User: An exposed phenylalanine, with lysines and arginines nearby, marks this site on a MoaD/ThiS family protein from Chloroflexota. The binder is a helical minibinder of 87 residues.

Target: MYPKCDSGLEILLAQVKLFGNLRQYFQKRQLTINGRTVRDILAELCAESPAFCTAVTDDDGLRPFIKITVNGRDIQLENGLDTAVTNKDTIAIFPPIAGG

Starting binder: SLRQKRAVIKLVRAVRRIAEAVGESEELVREAYSFAKKGGKDDLIDALEETLIVLDYLEREQPNSPYYPTILAYKAEAERLLAEVAA

This is the structural model for those sequences.
């Protein structure tokens, strides 16, 4: 059995919404990214924008004050970066919300 | 506008109450509430977009809840406010 059809890739595309000043790195509020986990999604975003990658990650992974949710649930309450995602899910990425 | 800010805050609070009532975490809308309190145009858009993420999730996970019609009503309200604020 050979996966020769392109349509399968679009079925697994997760919706990614960027909040606050993070949208400046892609000039969009929403992206559709292929990936099976939050980690995969971040890797794709980092490949697209090194500046975004610098803003949200460091040598050890996700920066502590960056929040990522899947359908509104903080991934720290799930499996962290290994949290599974599907094409039904919306991943939201929030910058540090500093007061002023 | 101040009127729009107040409407968005009221909506986010209502969604927070629904999340609690159906056994979800009140924290589902924490970021939306934070944006709504800041009240700038882009902040209100962010608040409404997160609120819609939560409402879409509740709609999918709570199809048999007595709150289902209310979830749908708040989705419509959030979409209406988003169009108004973004205009």

How do they meet?

Expert: The structures and binding effects here may be plausible, but all are computed and none is measured. That phenylalanine is the target's F19, which forms a hydrophobic patch with F94 on the strands. Around it lie the target's K17, R23, R29, K67 and R73. The binder covers this surface with its second and third helices.

User: The first step is R60V. In helix 3, the binder's R60 forms a salt bridge with target D89 and a hydrogen bond to the backbone of target K88. What happens?

Expert: The mutation is predicted to impair binding, so the starting design remains the baseline. No reliable pose emerges, but valine's side chain can make neither polar interaction, which may explain the loss.

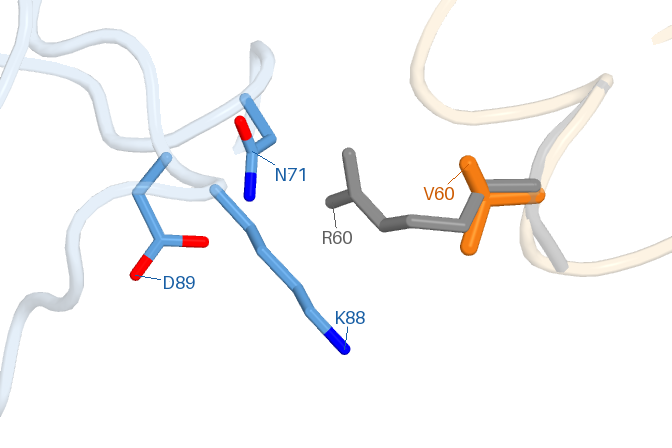
R60V is overlaid on the earlier pose near target N71, K88 and D89, with the old side chain gray, the new one orange and target residues blue. The close-ups each come from a single predicted structure, whose polar contacts are dashed; only those that persist from model to model count as bonds in the text.

User: What about E31K? This helix 2 glutamate lies against target F94 and pairs with target K67.

Expert: By the model, that variant is far less likely to bind. Its placement is uncertain, though a lysine facing the target's K67 would presumably turn attraction into repulsion.

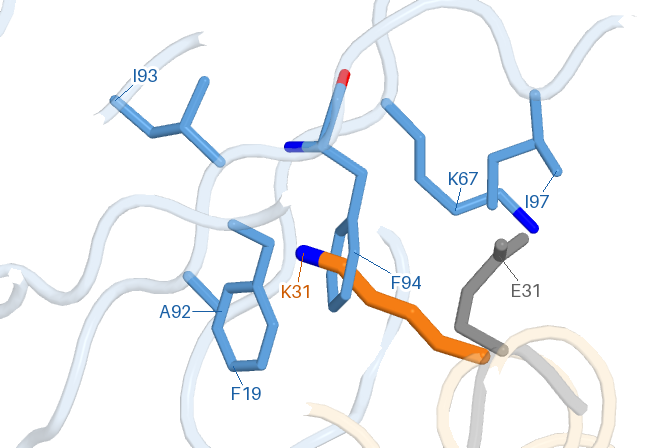
E31K is overlaid on the earlier pose near target K67, F94 and I97.

User: And L28Q with D46M? L28, in helix 2, touches target G72 and R73. D46, in helix 3, rests on target F19, hydrogen-bonds to the G20 backbone and forms salt bridges with R23 and R29.

Expert: The pair underperforms badly in silico, with no trustworthy pose to inspect. Methionine cannot replace aspartate's charge pairing, and glutamine is more polar than leucine, so either could be responsible.

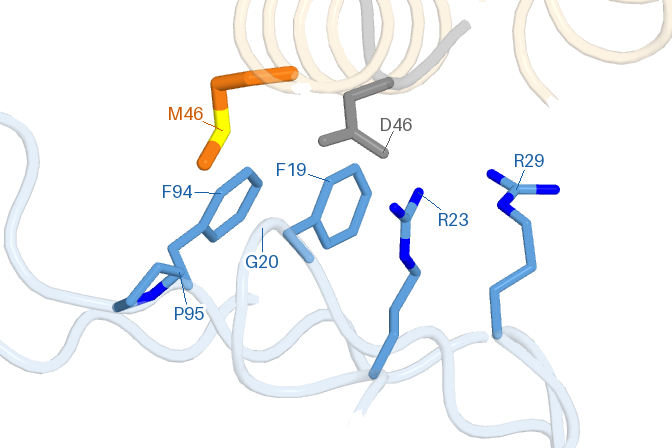
D46M is shown with target F19, G20, R23 and R29.

User: E50K reverses a charge in helix 3, where the glutamate sits against target F19 and F94. How does it fare?

Expert: It is predicted to bind much worse. The geometry is unresolved, but lysine plausibly suits the aromatic patch poorly while adding positive charge near an already basic surface.

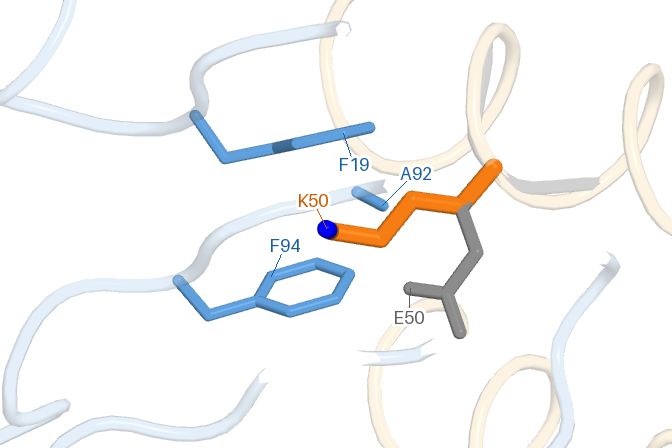
E50K is overlaid on the earlier pose beside target F19, A92 and F94.

User: What about S25N with E31I? S25, in a binder loop, has no steady contact, while E31 meets target K67 and F94.

Expert: Together they are predicted to improve binding greatly, and both enter the baseline. N25 hydrogen-bonds to the backbone of target G72, and I31 lies against target K67 and I97. The binder's E27 now leans on K67 and its L28 reaches T69 and F94, although its I53 leaves N71. The new hydrogen bond and nonpolar packing may both help, but their shares cannot be separated.

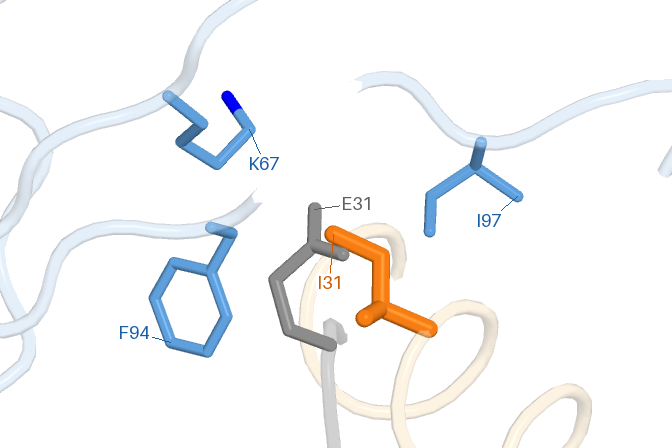
E31I is shown with target K67, F94 and I97.

User: Take E27Y with L28S, both in helix 2. E27 forms a salt bridge with target K67, and L28 covers target T69, G72 and F94.

Expert: This variant falls far short of the baseline in silico. Y27 lies against target T69 and D74, while S28 keeps only G72. Losing the salt bridge and leucine's bulk probably outweighs contacts gained elsewhere, such as binder E24 pairing with target R73.

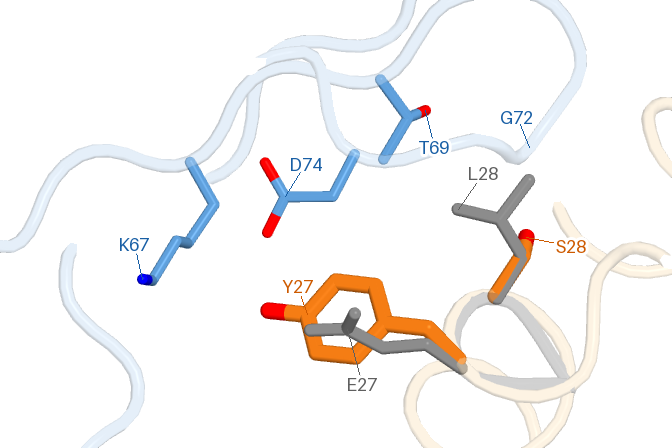
E27Y and L28S appear near target K67, T69, G72 and D74, with the old binder overlaid on the new pose.

User: How about I45D with E50I, in helix 3? I45 touches target R29, and E50 touches target F19 and F94.

Expert: The model makes this design more likely to bind, and it becomes the baseline. D45 adds a salt bridge to R29, I50 keeps both aromatic contacts, and binder E49 pairs with target K17. Isoleucine plausibly suits the phenylalanines better than a carboxylate does, though this step alone cannot assign credit.

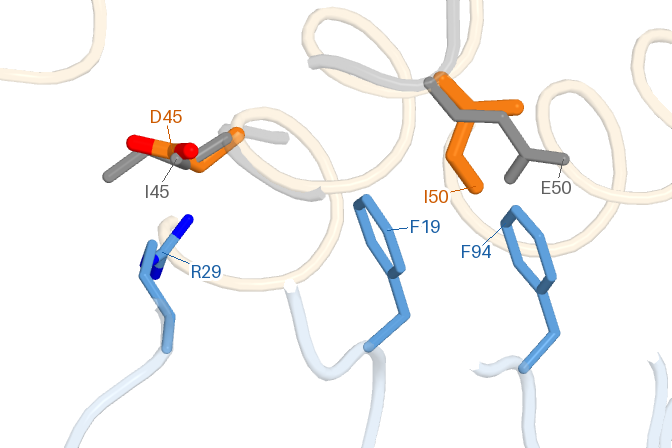
E50I and I45D are shown with target F19, R29 and F94.

User: What do E27M and Y57F do? E27 rests on target K67. Y57, in helix 3, lies against target G72 and R73 and hydrogen-bonds to R73.

Expert: They are predicted to impair binding. M27 touches target K67 and D74, F57 keeps its packing without the hydrogen bond, and binder I31 loses K67. The missing hydroxyl, the missing charge or both could matter.

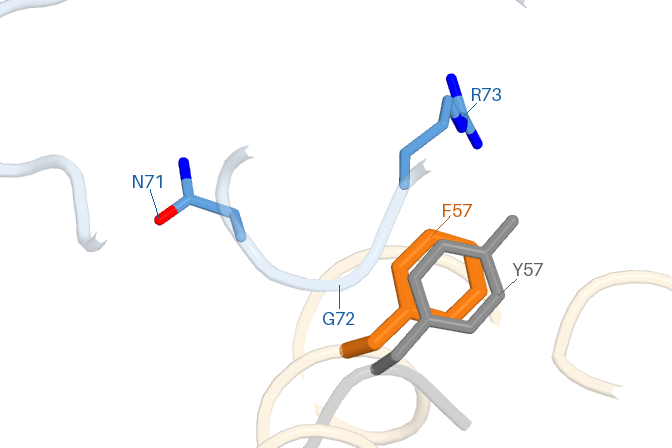
Y57F is shown with target N71, G72 and R73.

User: And E27H with E49F? E27 contacts target K67, while E49, in helix 3, touches target F19 and pairs with K17.

Expert: This combination underperforms in silico. H27 still meets K67 and F49 still meets F19, but the K17 salt bridge is gone. Removing acidic side chains near the target's lysines is a likely cost.

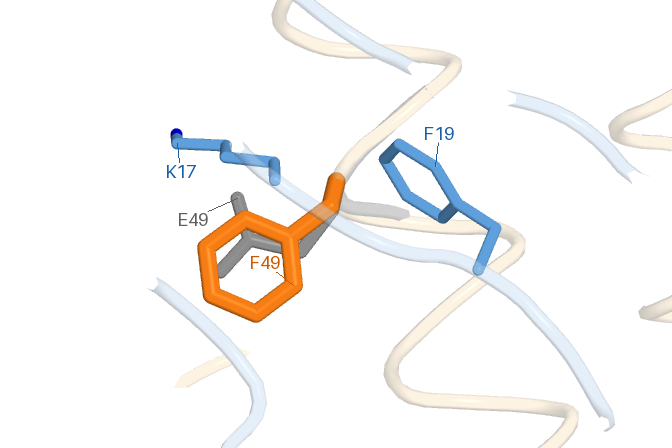
E49F is shown beside target K17 and F19.

User: D45I restores the starting residue where the aspartate touches target R29 and forms a salt bridge with it. What follows?

Expert: The reversion is predicted to bind better and is carried forward. I45 still lies against R29, although that salt bridge disappears, as does the one between binder E49 and target K17. The contacts do not explain the gain. Since this baseline differs from the S25N and E31I design only by E50I, that mutation accounts for the predicted benefit of the earlier pair with I45D.

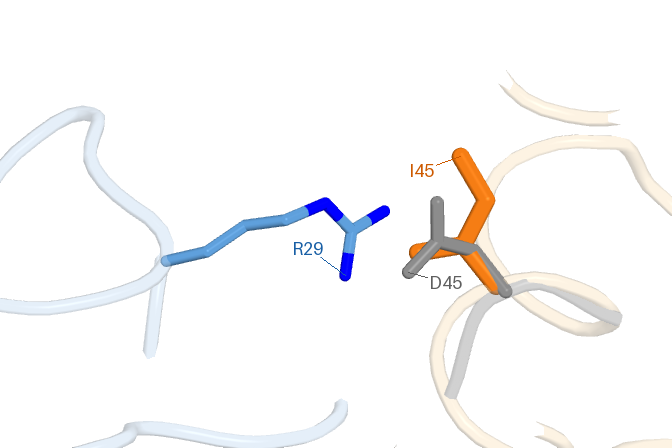
D45I is shown beside target R29.

User: Consider F35S with I50M. F35, in helix 2, now touches target G20, and I50 sits on target F19 and F94.

Expert: Binding becomes less likely, by the model. S35 makes no lasting contact, while M50 keeps both phenylalanines. The loss may reflect the missing ring at 35, methionine's greater flexibility, or both.

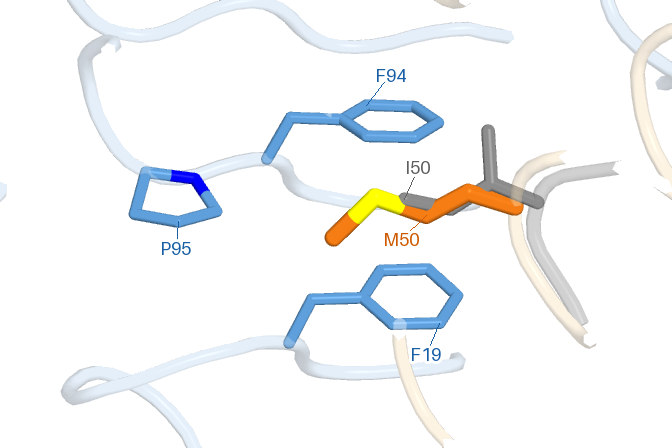
I50M is shown with target F19, F94 and P95.

User: What about D46I with I50W? D46 engages target F19, G20, R23 and R29, next to I50 on the aromatic patch.

Expert: Predicted binding is much worse, and no dependable pose results. Isoleucine cannot supply aspartate's polar interactions, and tryptophan may be too large for the space over the patch.

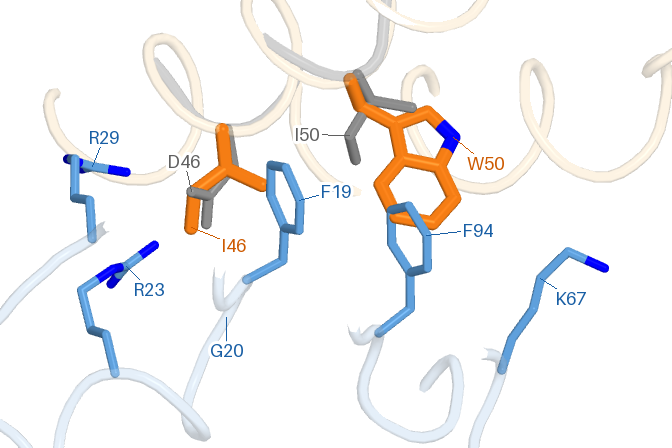
D46I and I50W are overlaid on the earlier pose near target F19, R23, R29 and F94.

User: And L28A with D46E? L28 contacts target K67, T69, G72 and F94, and D46 bridges target R23 and R29.

Expert: These mutations are predicted to impair binding severely. A28 reaches only G72, and binder E27 loses target K67. E46 keeps target F19, G20 and R23 but gives up R29. Reduced packing is one likely cause, and the longer acid may also fit less well despite its unchanged charge.

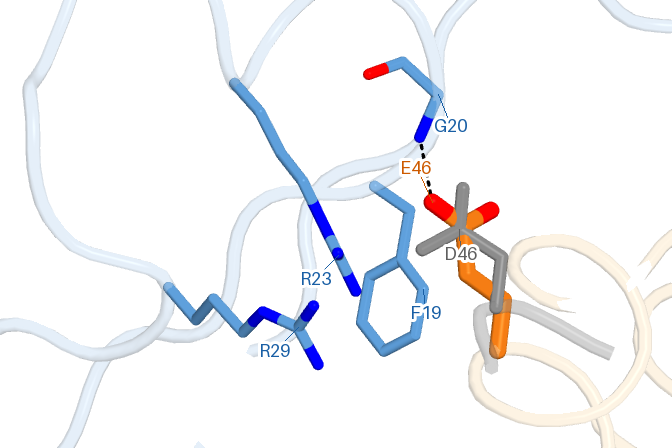
D46E is shown with target F19, G20, R23 and R29.

User: How does E49F fare with Y57D? E49 rests on target F19, and Y57 lies along target G72 and R73, hydrogen-bonding to the arginine.

Expert: In silico, it underperforms by a wide margin. F49 touches target F19 and R29, but D57 only grazes N71 and R73. Binder N25 also loses its bond to G72, and binder L28 loses T69. Removing the tyrosine may loosen this edge of the interface, though E49F could contribute.

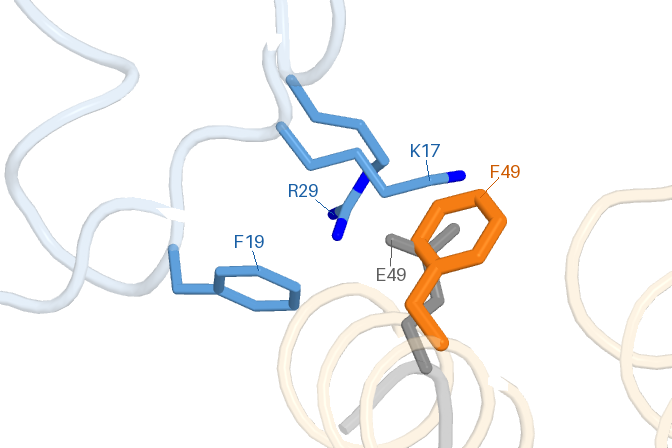
E49F is shown with target K17, F19 and R29.

User: Take F35T with D46M. Both old residues contact target G20, and D46 also meets target F19, R23 and R29.

Expert: The model finds this variant far less likely to bind. T35 has no stable partner and M46 retains only F19, while binder R60 gains contact with target N71. The lost salt bridges and backbone hydrogen bond probably matter, alongside the lost ring.

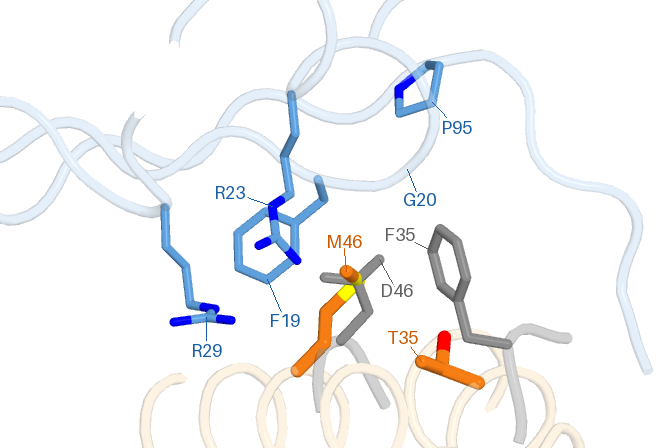
D46M and F35T are shown with target F19, G20, R23 and R29.

User: What about E27Y with Y57A? E27 pairs with target K67 but sits near the like-charged D74, and Y57 engages target G72 and R73.

Expert: The design is predicted to bind worse. Y27 touches K67 without a salt bridge, A57 merely brushes target N71, and binder L28 loses G72. Any relief from repulsion seems too small to offset those losses.

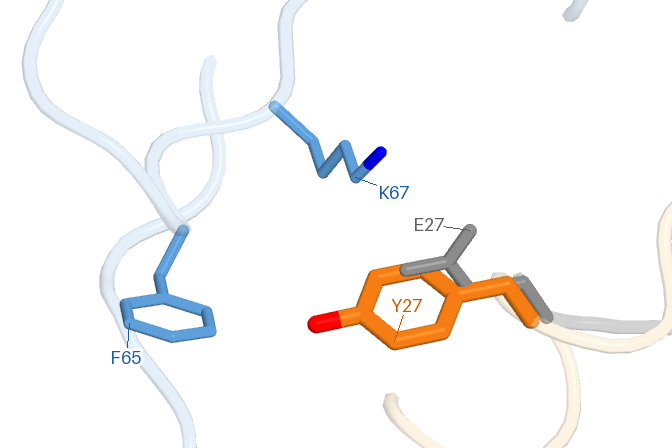
E27Y is shown with target F65 and K67.

User: And K5Q? This lysine in helix 1 has no steady contact with the target.

Expert: Predicted binding is essentially unchanged, so the baseline keeps K5. Glutamine makes no steady contact either, presumably because this position lies away from the interface.

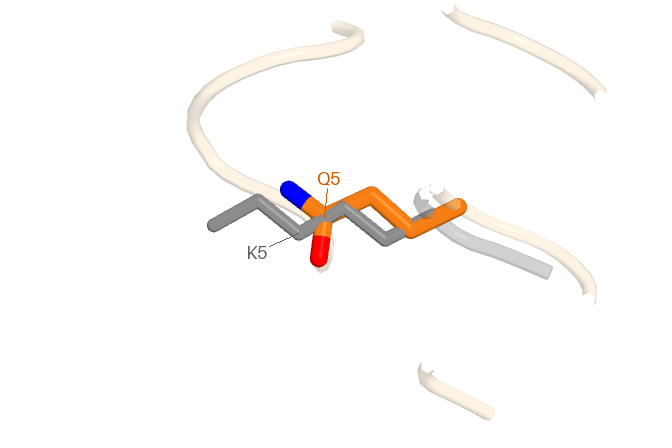
K5Q is shown with no target residue close enough to draw.

User: Which design comes out best overall?

Expert: The one carrying S25N, E31I and E50I. It is predicted to bind far better than the start, with a confidently modelled interface.

Its sequence is: SLRQKRAVIKLVRAVRRIAEAVGENEELVRIAYSFAKKGGKDDLIDALEITLIVLDYLEREQPNSPYYPTILAYKAEAERLLAEVAA

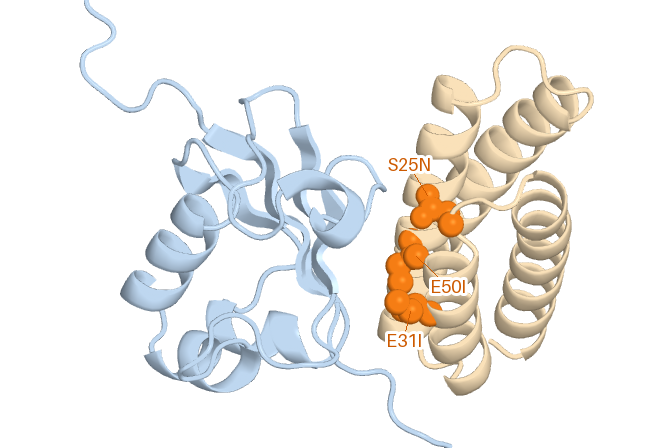
The whole final complex shows the target in pale blue, the binder in pale orange and side chains that differ from the start as orange spheres.

User: What does this target want from a binder?

Expert: The predictions favor a nonpolar center, with the binder's L28, I31, I50 and I53 covering the target's F19 and F94 patch. Binder F35 meets target G20, and isoleucine is preferred over aspartate at 45, even beside target R29.

Around that center, they favor well-placed polar groups. Binder D46 links target R23, R29 and the G20 backbone, D42 also pairs with R29, and E27 pairs with K67. Binder N25, Y57 and R60 hydrogen-bond to the target loop from N71 to R73.

They disfavor lysine at binder positions 31 and 50, and valine at 60. Variants that shrink L28 or F35, or replace E27, D46, E49 or Y57, also underperform in silico, although those mutations all come in pairs, so their individual costs remain uncertain.